# Mutations at the interface of a nanobody and an MmcQ/YjbR family protein

The target, an MmcQ/YjbR family DNA-binding protein from a Candidatus Saccharibacteria bacterium: MTQETIETWLASWPNTWLDFPYGKDIAVYKFGDKDTEDGKLFALVERGSVPVRLSLRSDPQLAVLLREKYETILPAKNLNKKYWNTIICSGQLDEEALKDLIRHAYQEVQK

The starting binder, a 118-residue nanobody (VHH): QVQLVETGGGLVQPGGSLKLSCAASGSIRRALLVGWYRQAPGKQRELVATMELGGRTYSEDSVKGRFTISRDNAKNTVYLQMNSLKPEDTAVYYCNAALGPKPDDQYWGQGTQVTVSS

The site on the target combined two loops, one carrying Pro21 and Tyr22 and the other running from Lys77 to Tyr83, with strand residues including Ile26, Leu44, Arg57 and Trp84. All three of the nanobody's binding loops (CDR1, CDR2 and CDR3) reached it. Numbering is sequential along each chain and follows no antibody scheme.

All structures and binding outcomes were computed, with no affinity measurements behind them. Each variant was made from, and compared with, the best design so far.

## 1. R29E/P101H

Binder Arg29 in CDR1 formed a salt bridge with target Glu37. Pro101 in CDR3 lay against target Tyr22, Ile26 and Leu44 and made a backbone hydrogen bond to target Asn78. In the computational screen, the pair was predicted to weaken binding greatly.

No reliable pose emerged. Charge repulsion at position 29 or loss of the rigid proline ring could have been responsible.

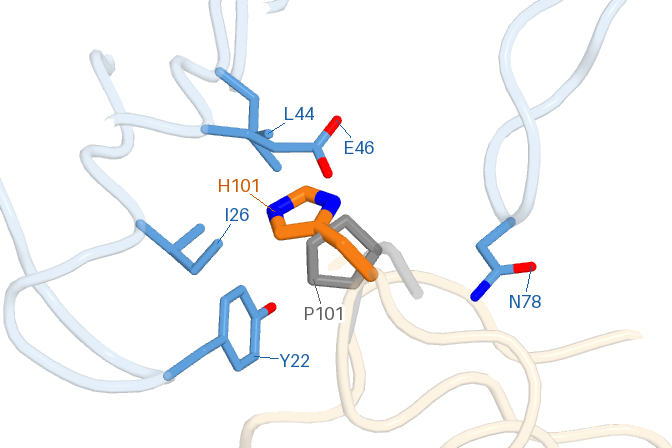
P101H overlaid on the earlier pose, with the old side chain gray, the new one orange and target Tyr22, Ile26, Leu44, Glu46 and Asn78 blue. Dashes in these pictures mark polar contacts in a single prediction; the text follows the consensus of the predictions, so the two can differ.

## 2. E52F/L99M

Glu52 in CDR2 formed a salt bridge with target Arg57 and a hydrogen bond with target Trp84, while Leu99 in CDR3 only grazed target Tyr22. What these mutations did was sharply reduce predicted binding.

The binder could not be placed with confidence. Phenylalanine can make neither of glutamate's polar interactions, so E52F was the likelier cause, although this variant did not isolate it.

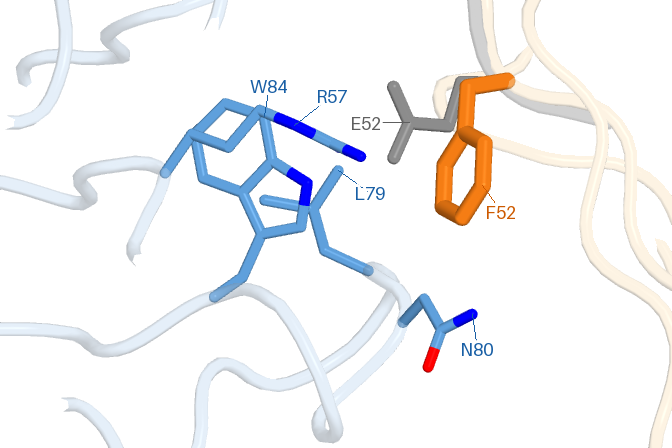
E52F overlaid on the earlier pose, near target Arg57, Leu79, Asn80 and Trp84.

## 3. R30I/P101K

Arg30 in CDR1 met target Asp19 through a salt bridge, Pro21 through packing and Tyr22 through a backbone hydrogen bond. Binder Pro101 rested on target Tyr22, Ile26 and Leu44. With both replaced, the modelled interaction was severely undermined.

The prediction gave no dependable arrangement. A lost ion pair and a charge brought to a largely nonpolar patch were both plausible causes.

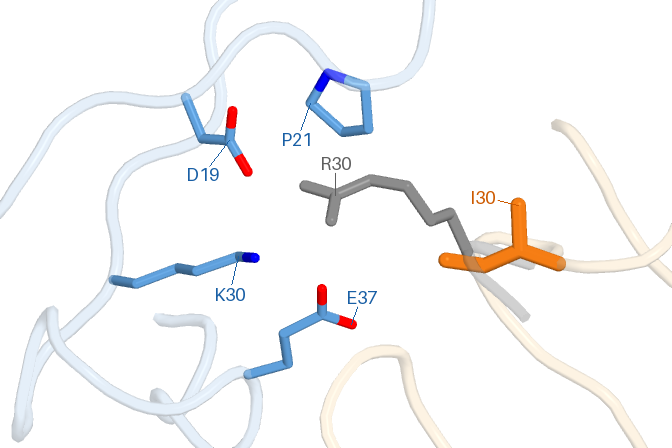
R30I overlaid on the earlier pose, near target Asp19, Pro21, Lys30 and Glu37.

## 4. Y58D/Q106D

Tyr58 in CDR2 leaned on target Lys82 and Tyr83, and Gln106 in CDR3 touched and hydrogen-bonded to target Asn78. The screen predicted stronger binding, and both mutations were carried forward.

Binder Asp58 kept contact with target Tyr83, hydrogen-bonded to it and to target Asn80, and formed a salt bridge with target Lys82. Binder Thr50 also gained a hydrogen bond to target Asn80. Meanwhile, binder Asp106 scarcely reached target Asn78, binder Pro101 lost its bond to that residue, and framework Lys64 came near the like charge of target Lys82. The new polar network may have outweighed these costs, but neither mutation was tested alone.

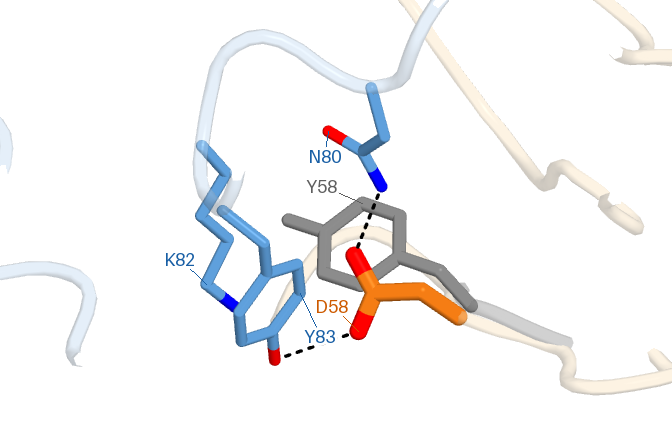
Y58D with target Asn80, Lys82 and Tyr83.

## 5. L32V

Leu32 in CDR1 nestled among target Tyr22, Leu44, Asn78 and Leu79, with a backbone hydrogen bond to that tyrosine. The effect of the mutation was a large drop in predicted binding.

Valine lost the hydrogen bond and the contact with target Leu44. It is also hydrophobic but shorter, which suggested that this position needed leucine's reach and shape.

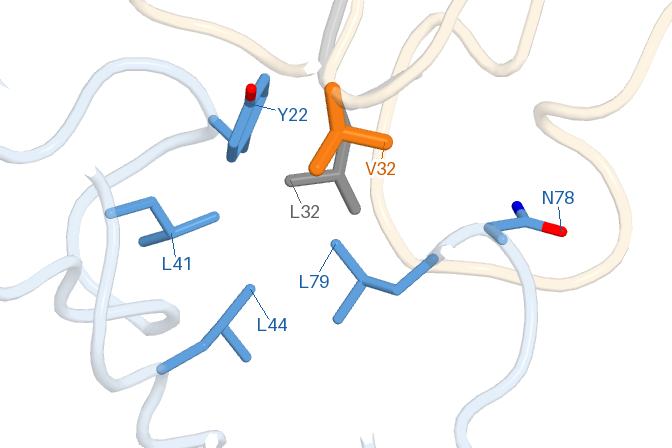
L32V among target Tyr22, Leu41, Leu44, Asn78 and Leu79.

## 6. T50I

Thr50 in CDR2 hydrogen-bonded to target Asn80. After T50I, the computed interaction was essentially undisturbed, and threonine was retained.

Isoleucine packed against target Asn80, as did binder Leu33 and Glu52, the latter adding a hydrogen bond. These gains may have offset the missing hydroxyl and several contacts lost by binder Leu32.

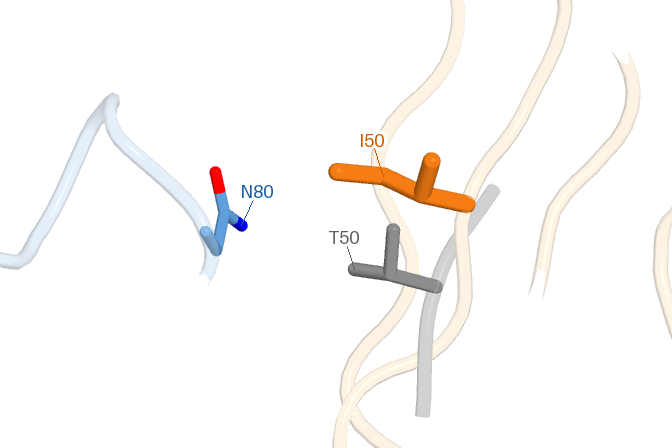
T50I beside target Asn80.

## 7. D58S/L99N

Binder Asp58 bonded with target Asn80, Lys82 and Tyr83, whereas binder Leu99 brushed target Tyr22. The pair was predicted to leave binding about unchanged and was not adopted.

Both new side chains made only marginal contact. Binder Arg30 regained its salt bridge with target Asp19, and binder Pro101 shifted from target Tyr22 to Glu46. These changes may have compensated, or the aspartate's bonds mattered less than they appeared to.

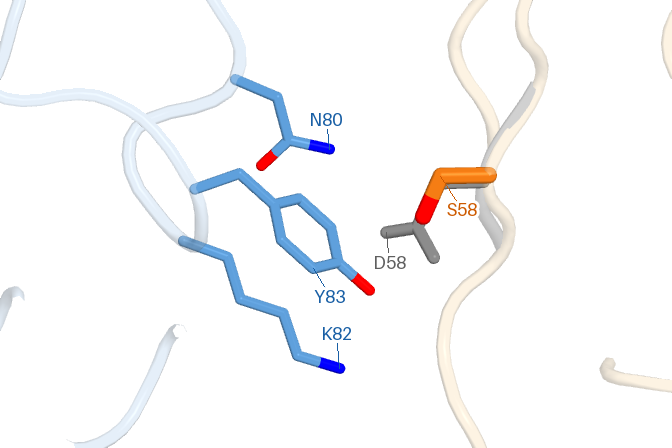
D58S with target Asn80, Lys82 and Tyr83.

## 8. P101E/K102L

In CDR3, Pro101 covered target Tyr22, Ile26 and Leu44, and Lys102 made a backbone hydrogen bond to target Asn78. What the two mutations did was reduce expected binding.

Binder Glu101 touched only target Tyr22, and binder Leu102 moved onto target Ile26. The backbone bonds from binder positions 100 and 102 to target Asn78 disappeared, as did the hydrogen bonds of binder Asp58. New salt bridges elsewhere apparently could not make up for a poorly seated CDR3.

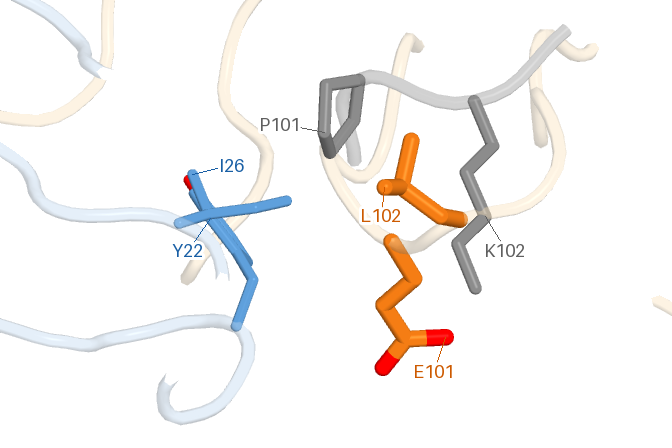
P101E/K102L near target Tyr22 and Ile26, with the old binder overlaid on the new pose.

## 9. R56I/L99V

Arg56 in CDR2 lay against target Lys40 and Arg57 despite sharing their charge, and binder Leu99 hardly met target Tyr22. With these mutations, the modelled interaction stayed much the same, and neither was kept.

Both replacements reproduced the earlier packing. Isoleucine removed the like-charge pairing without evident benefit, suggesting that the repulsion had cost little.

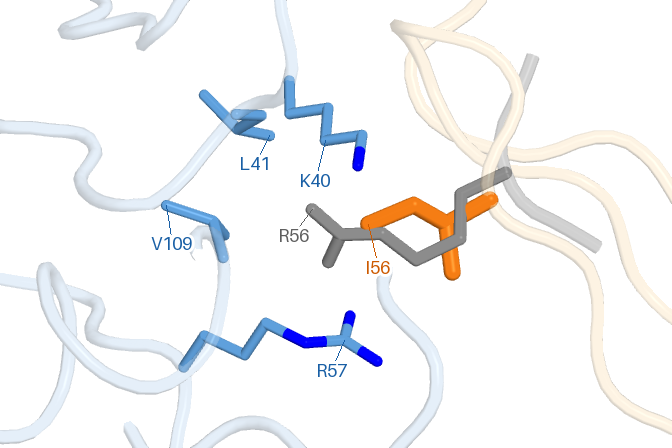
R56I near target Lys40, Leu41, Arg57 and Val109.

## 10. P101R

Binder Pro101 sat on the patch formed by target Tyr22, Ile26 and Leu44. In the screen, arginine here was predicted to weaken binding.

It reached only the tyrosine, and binder Leu32 lost its hold on target Tyr22 and Asn78, although binder Arg30 and Leu33 gained contacts. This single mutation suggested that the compact, rigid proline suited the patch, consistent with the earlier paired replacements.

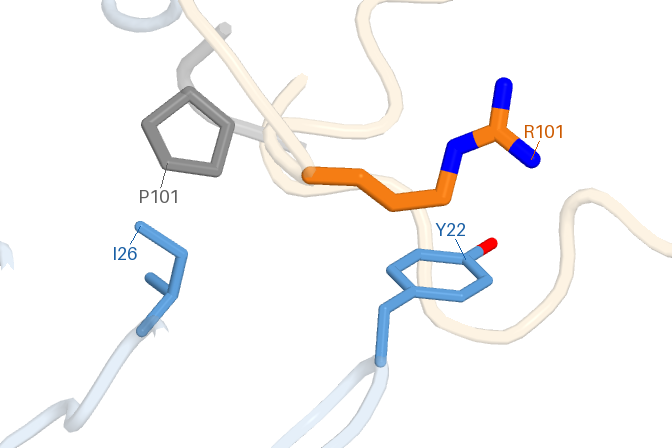
P101R near target Tyr22 and Ile26, with the old binder overlaid on the new pose.

## 11. R30N

In the best design so far, binder Arg30 contacted target Pro21 and made a backbone hydrogen bond to target Tyr22, but lacked its original salt bridge. What R30N did was boost predicted binding, and it was carried forward.

Asparagine preserved both interactions, so the contacts did not explain the gain. Possibly a shorter side chain did the same job while giving up less conformational freedom.

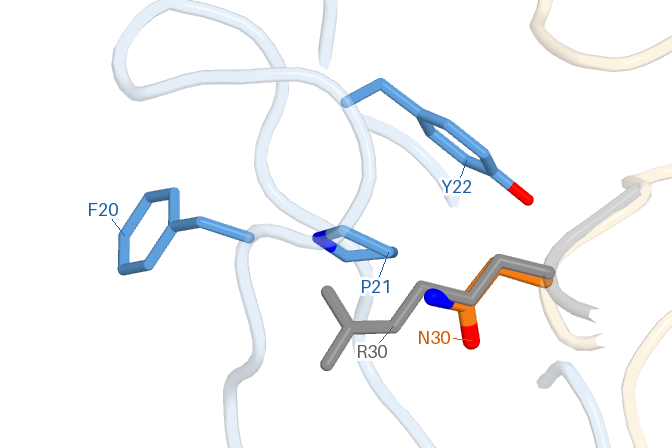
R30N beside target Phe20, Pro21 and Tyr22.

## 12. G54E/R56E

Gly54 in CDR2 skirted target Asp38, Gly39 and Lys40, and binder Arg56 lay close to target Lys40 and Arg57. Due to the two glutamates, the computed interaction was heavily undermined.

Binder Glu54 hydrogen-bonded to the backbone of target Leu41, while binder Glu56 engaged target Tyr83 instead of either positive residue. CDR1 lost packing at Asn30 and Leu32. Accommodating the glutamates may have shifted the binder at that loop's expense.

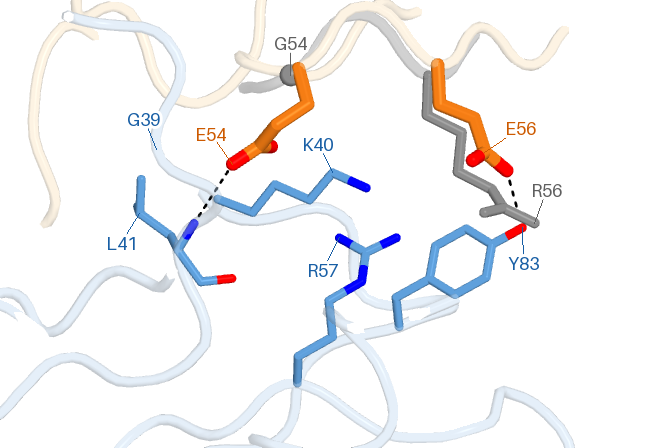
G54E/R56E near target Gly39, Lys40, Leu41, Arg57 and Tyr83, with the old binder overlaid on the new pose.

## 13. E52F

Binder Glu52 still paired with target Arg57 and hydrogen-bonded to target Trp84. On its own, E52F was predicted to weaken binding greatly.

No trustworthy pose was found. The mutation thus did this much damage without L99M, supporting the inference that the glutamate was a polar anchor.

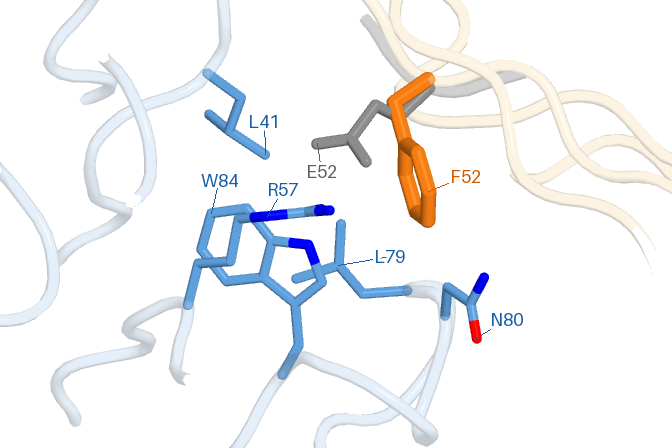
E52F overlaid on the earlier pose, near target Leu41, Arg57, Leu79, Asn80 and Trp84.

## 14. N30S/D105Y

Binder Asn30 touched target Pro21 and made a backbone bond to target Tyr22, while Asp105 in CDR3 just reached target Asn78. The net effect of the pair was to reduce predicted binding.

Serine kept the backbone bond but lost the proline contact, and the new tyrosine found no stable partner. Serine may have been too small, though D105Y could also have contributed.

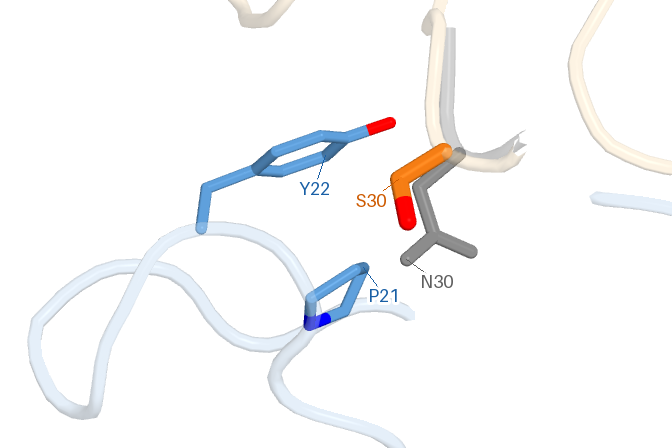
N30S beside target Pro21 and Tyr22.

## 15. T50Q/R56Y

Binder Thr50 hydrogen-bonded to target Asn80, and binder Arg56 rested on target Arg57, near target Lys40. With the two larger or bulkier replacements, the modelled interaction was undermined.

Glutamine still bonded to target Asn80, and tyrosine spread across target Lys40, Arg57 and Val109. However, binder Asp58 lost its hydrogen bonds and binder Leu32 parted from target Asn78, so the added bulk may have disturbed the surrounding fit.

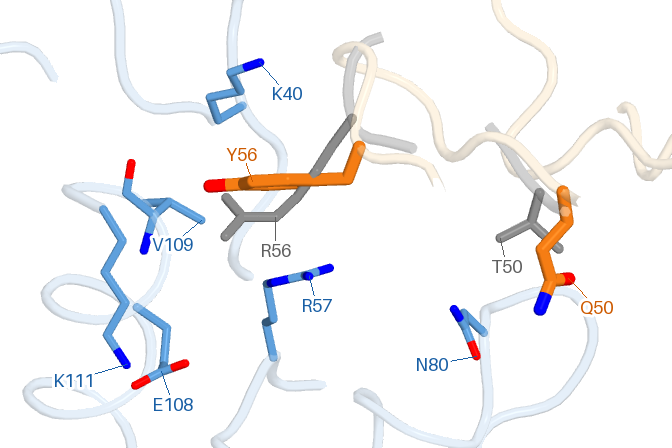
T50Q/R56Y with target Lys40, Arg57, Asn80, Glu108, Val109 and Lys111.

## 16. D58L/K102R

Binder Asp58 made polar contacts with target Asn80, Lys82 and Tyr83, and binder Lys102 had a backbone bond to target Asn78. The screen predicted weaker binding for this variant.

Leucine retained only packing against target Tyr83, while arginine kept the backbone bond and added contact with target Ile26. Since serine had been tolerated at position 58, a larger nonpolar group in polar surroundings was a plausible, unisolated cause.

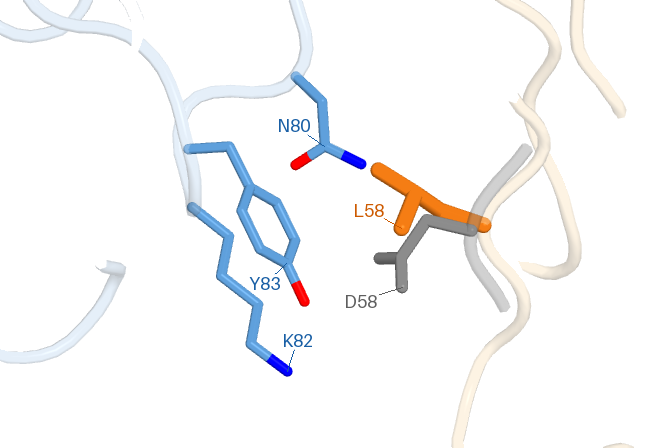
D58L with target Asn80, Lys82 and Tyr83.

## 17. L99F/K102R

Binder Leu99 made glancing contact with target Tyr22, and binder Lys102 held its backbone bond to target Asn78. What this pair did was boost predicted binding, and both mutations were kept.

Phenylalanine remained peripheral and arginine preserved the bond, while binder Pro101 exchanged target Tyr22 for Glu46. That exchange had also occurred in variant 7 without a net gain, so the contacts offered no clear explanation, and neither mutation could be credited alone.

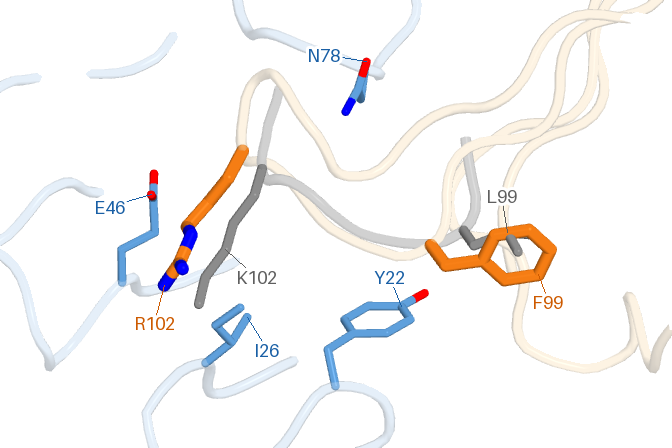
L99F/K102R near target Tyr22, Ile26, Glu46 and Asn78.

## The final design and the target's preferences

Variant 17 was the best overall, carrying R30N/Y58D/L99F/K102R/Q106D. It was predicted to bind far better than the starting nanobody, with a confidently modelled interface.

Its sequence: QVQLVETGGGLVQPGGSLKLSCAASGSIRNALLVGWYRQAPGKQRELVATMELGGRTDSEDSVKGRFTISRDNAKNTVYLQMNSLKPEDTAVYYCNAAFGPRPDDDYWGQGTQVTVSS

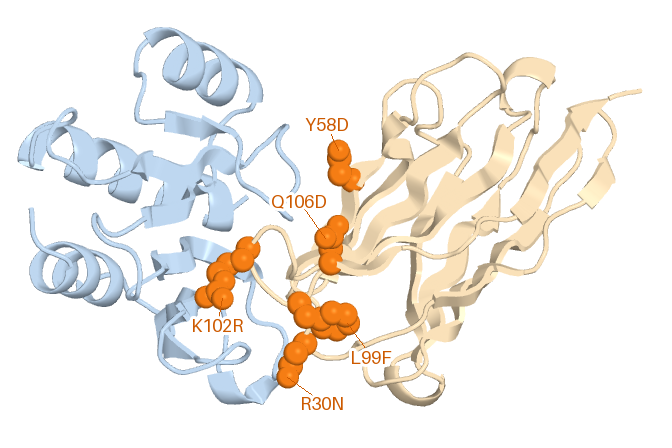
The final complex, with the target pale blue, the binder pale orange and side chains that differ from the start as orange spheres.

The predictions favored three binder residues present from the start, each supported by a single mutation: a full-length leucine at 32 reaching target Leu44, a glutamate at 52 facing target Arg57 and Trp84, and a compact proline at 101 against target Ile26 and Leu44. The favored designs also kept backbone hydrogen bonds from CDR1 to target Tyr22 and from CDR3 to target Asn78.

Around this core, the predictions preferred asparagine to arginine at binder position 30. On the evidence of paired mutations, they also favored a small polar residue at 58, with aspartate gaining alongside Asp106, and Phe99 together with Arg102. Isoleucine was tolerated at binder positions 50 and 56.

They disfavored shortening binder Leu32, putting phenylalanine at 52 or placing a charged residue at 101. Variants with leucine at 58, glutamates at 54 and 56, or extra bulk at 50 and 56 also had weaker predicted binding, even where they formed new contacts.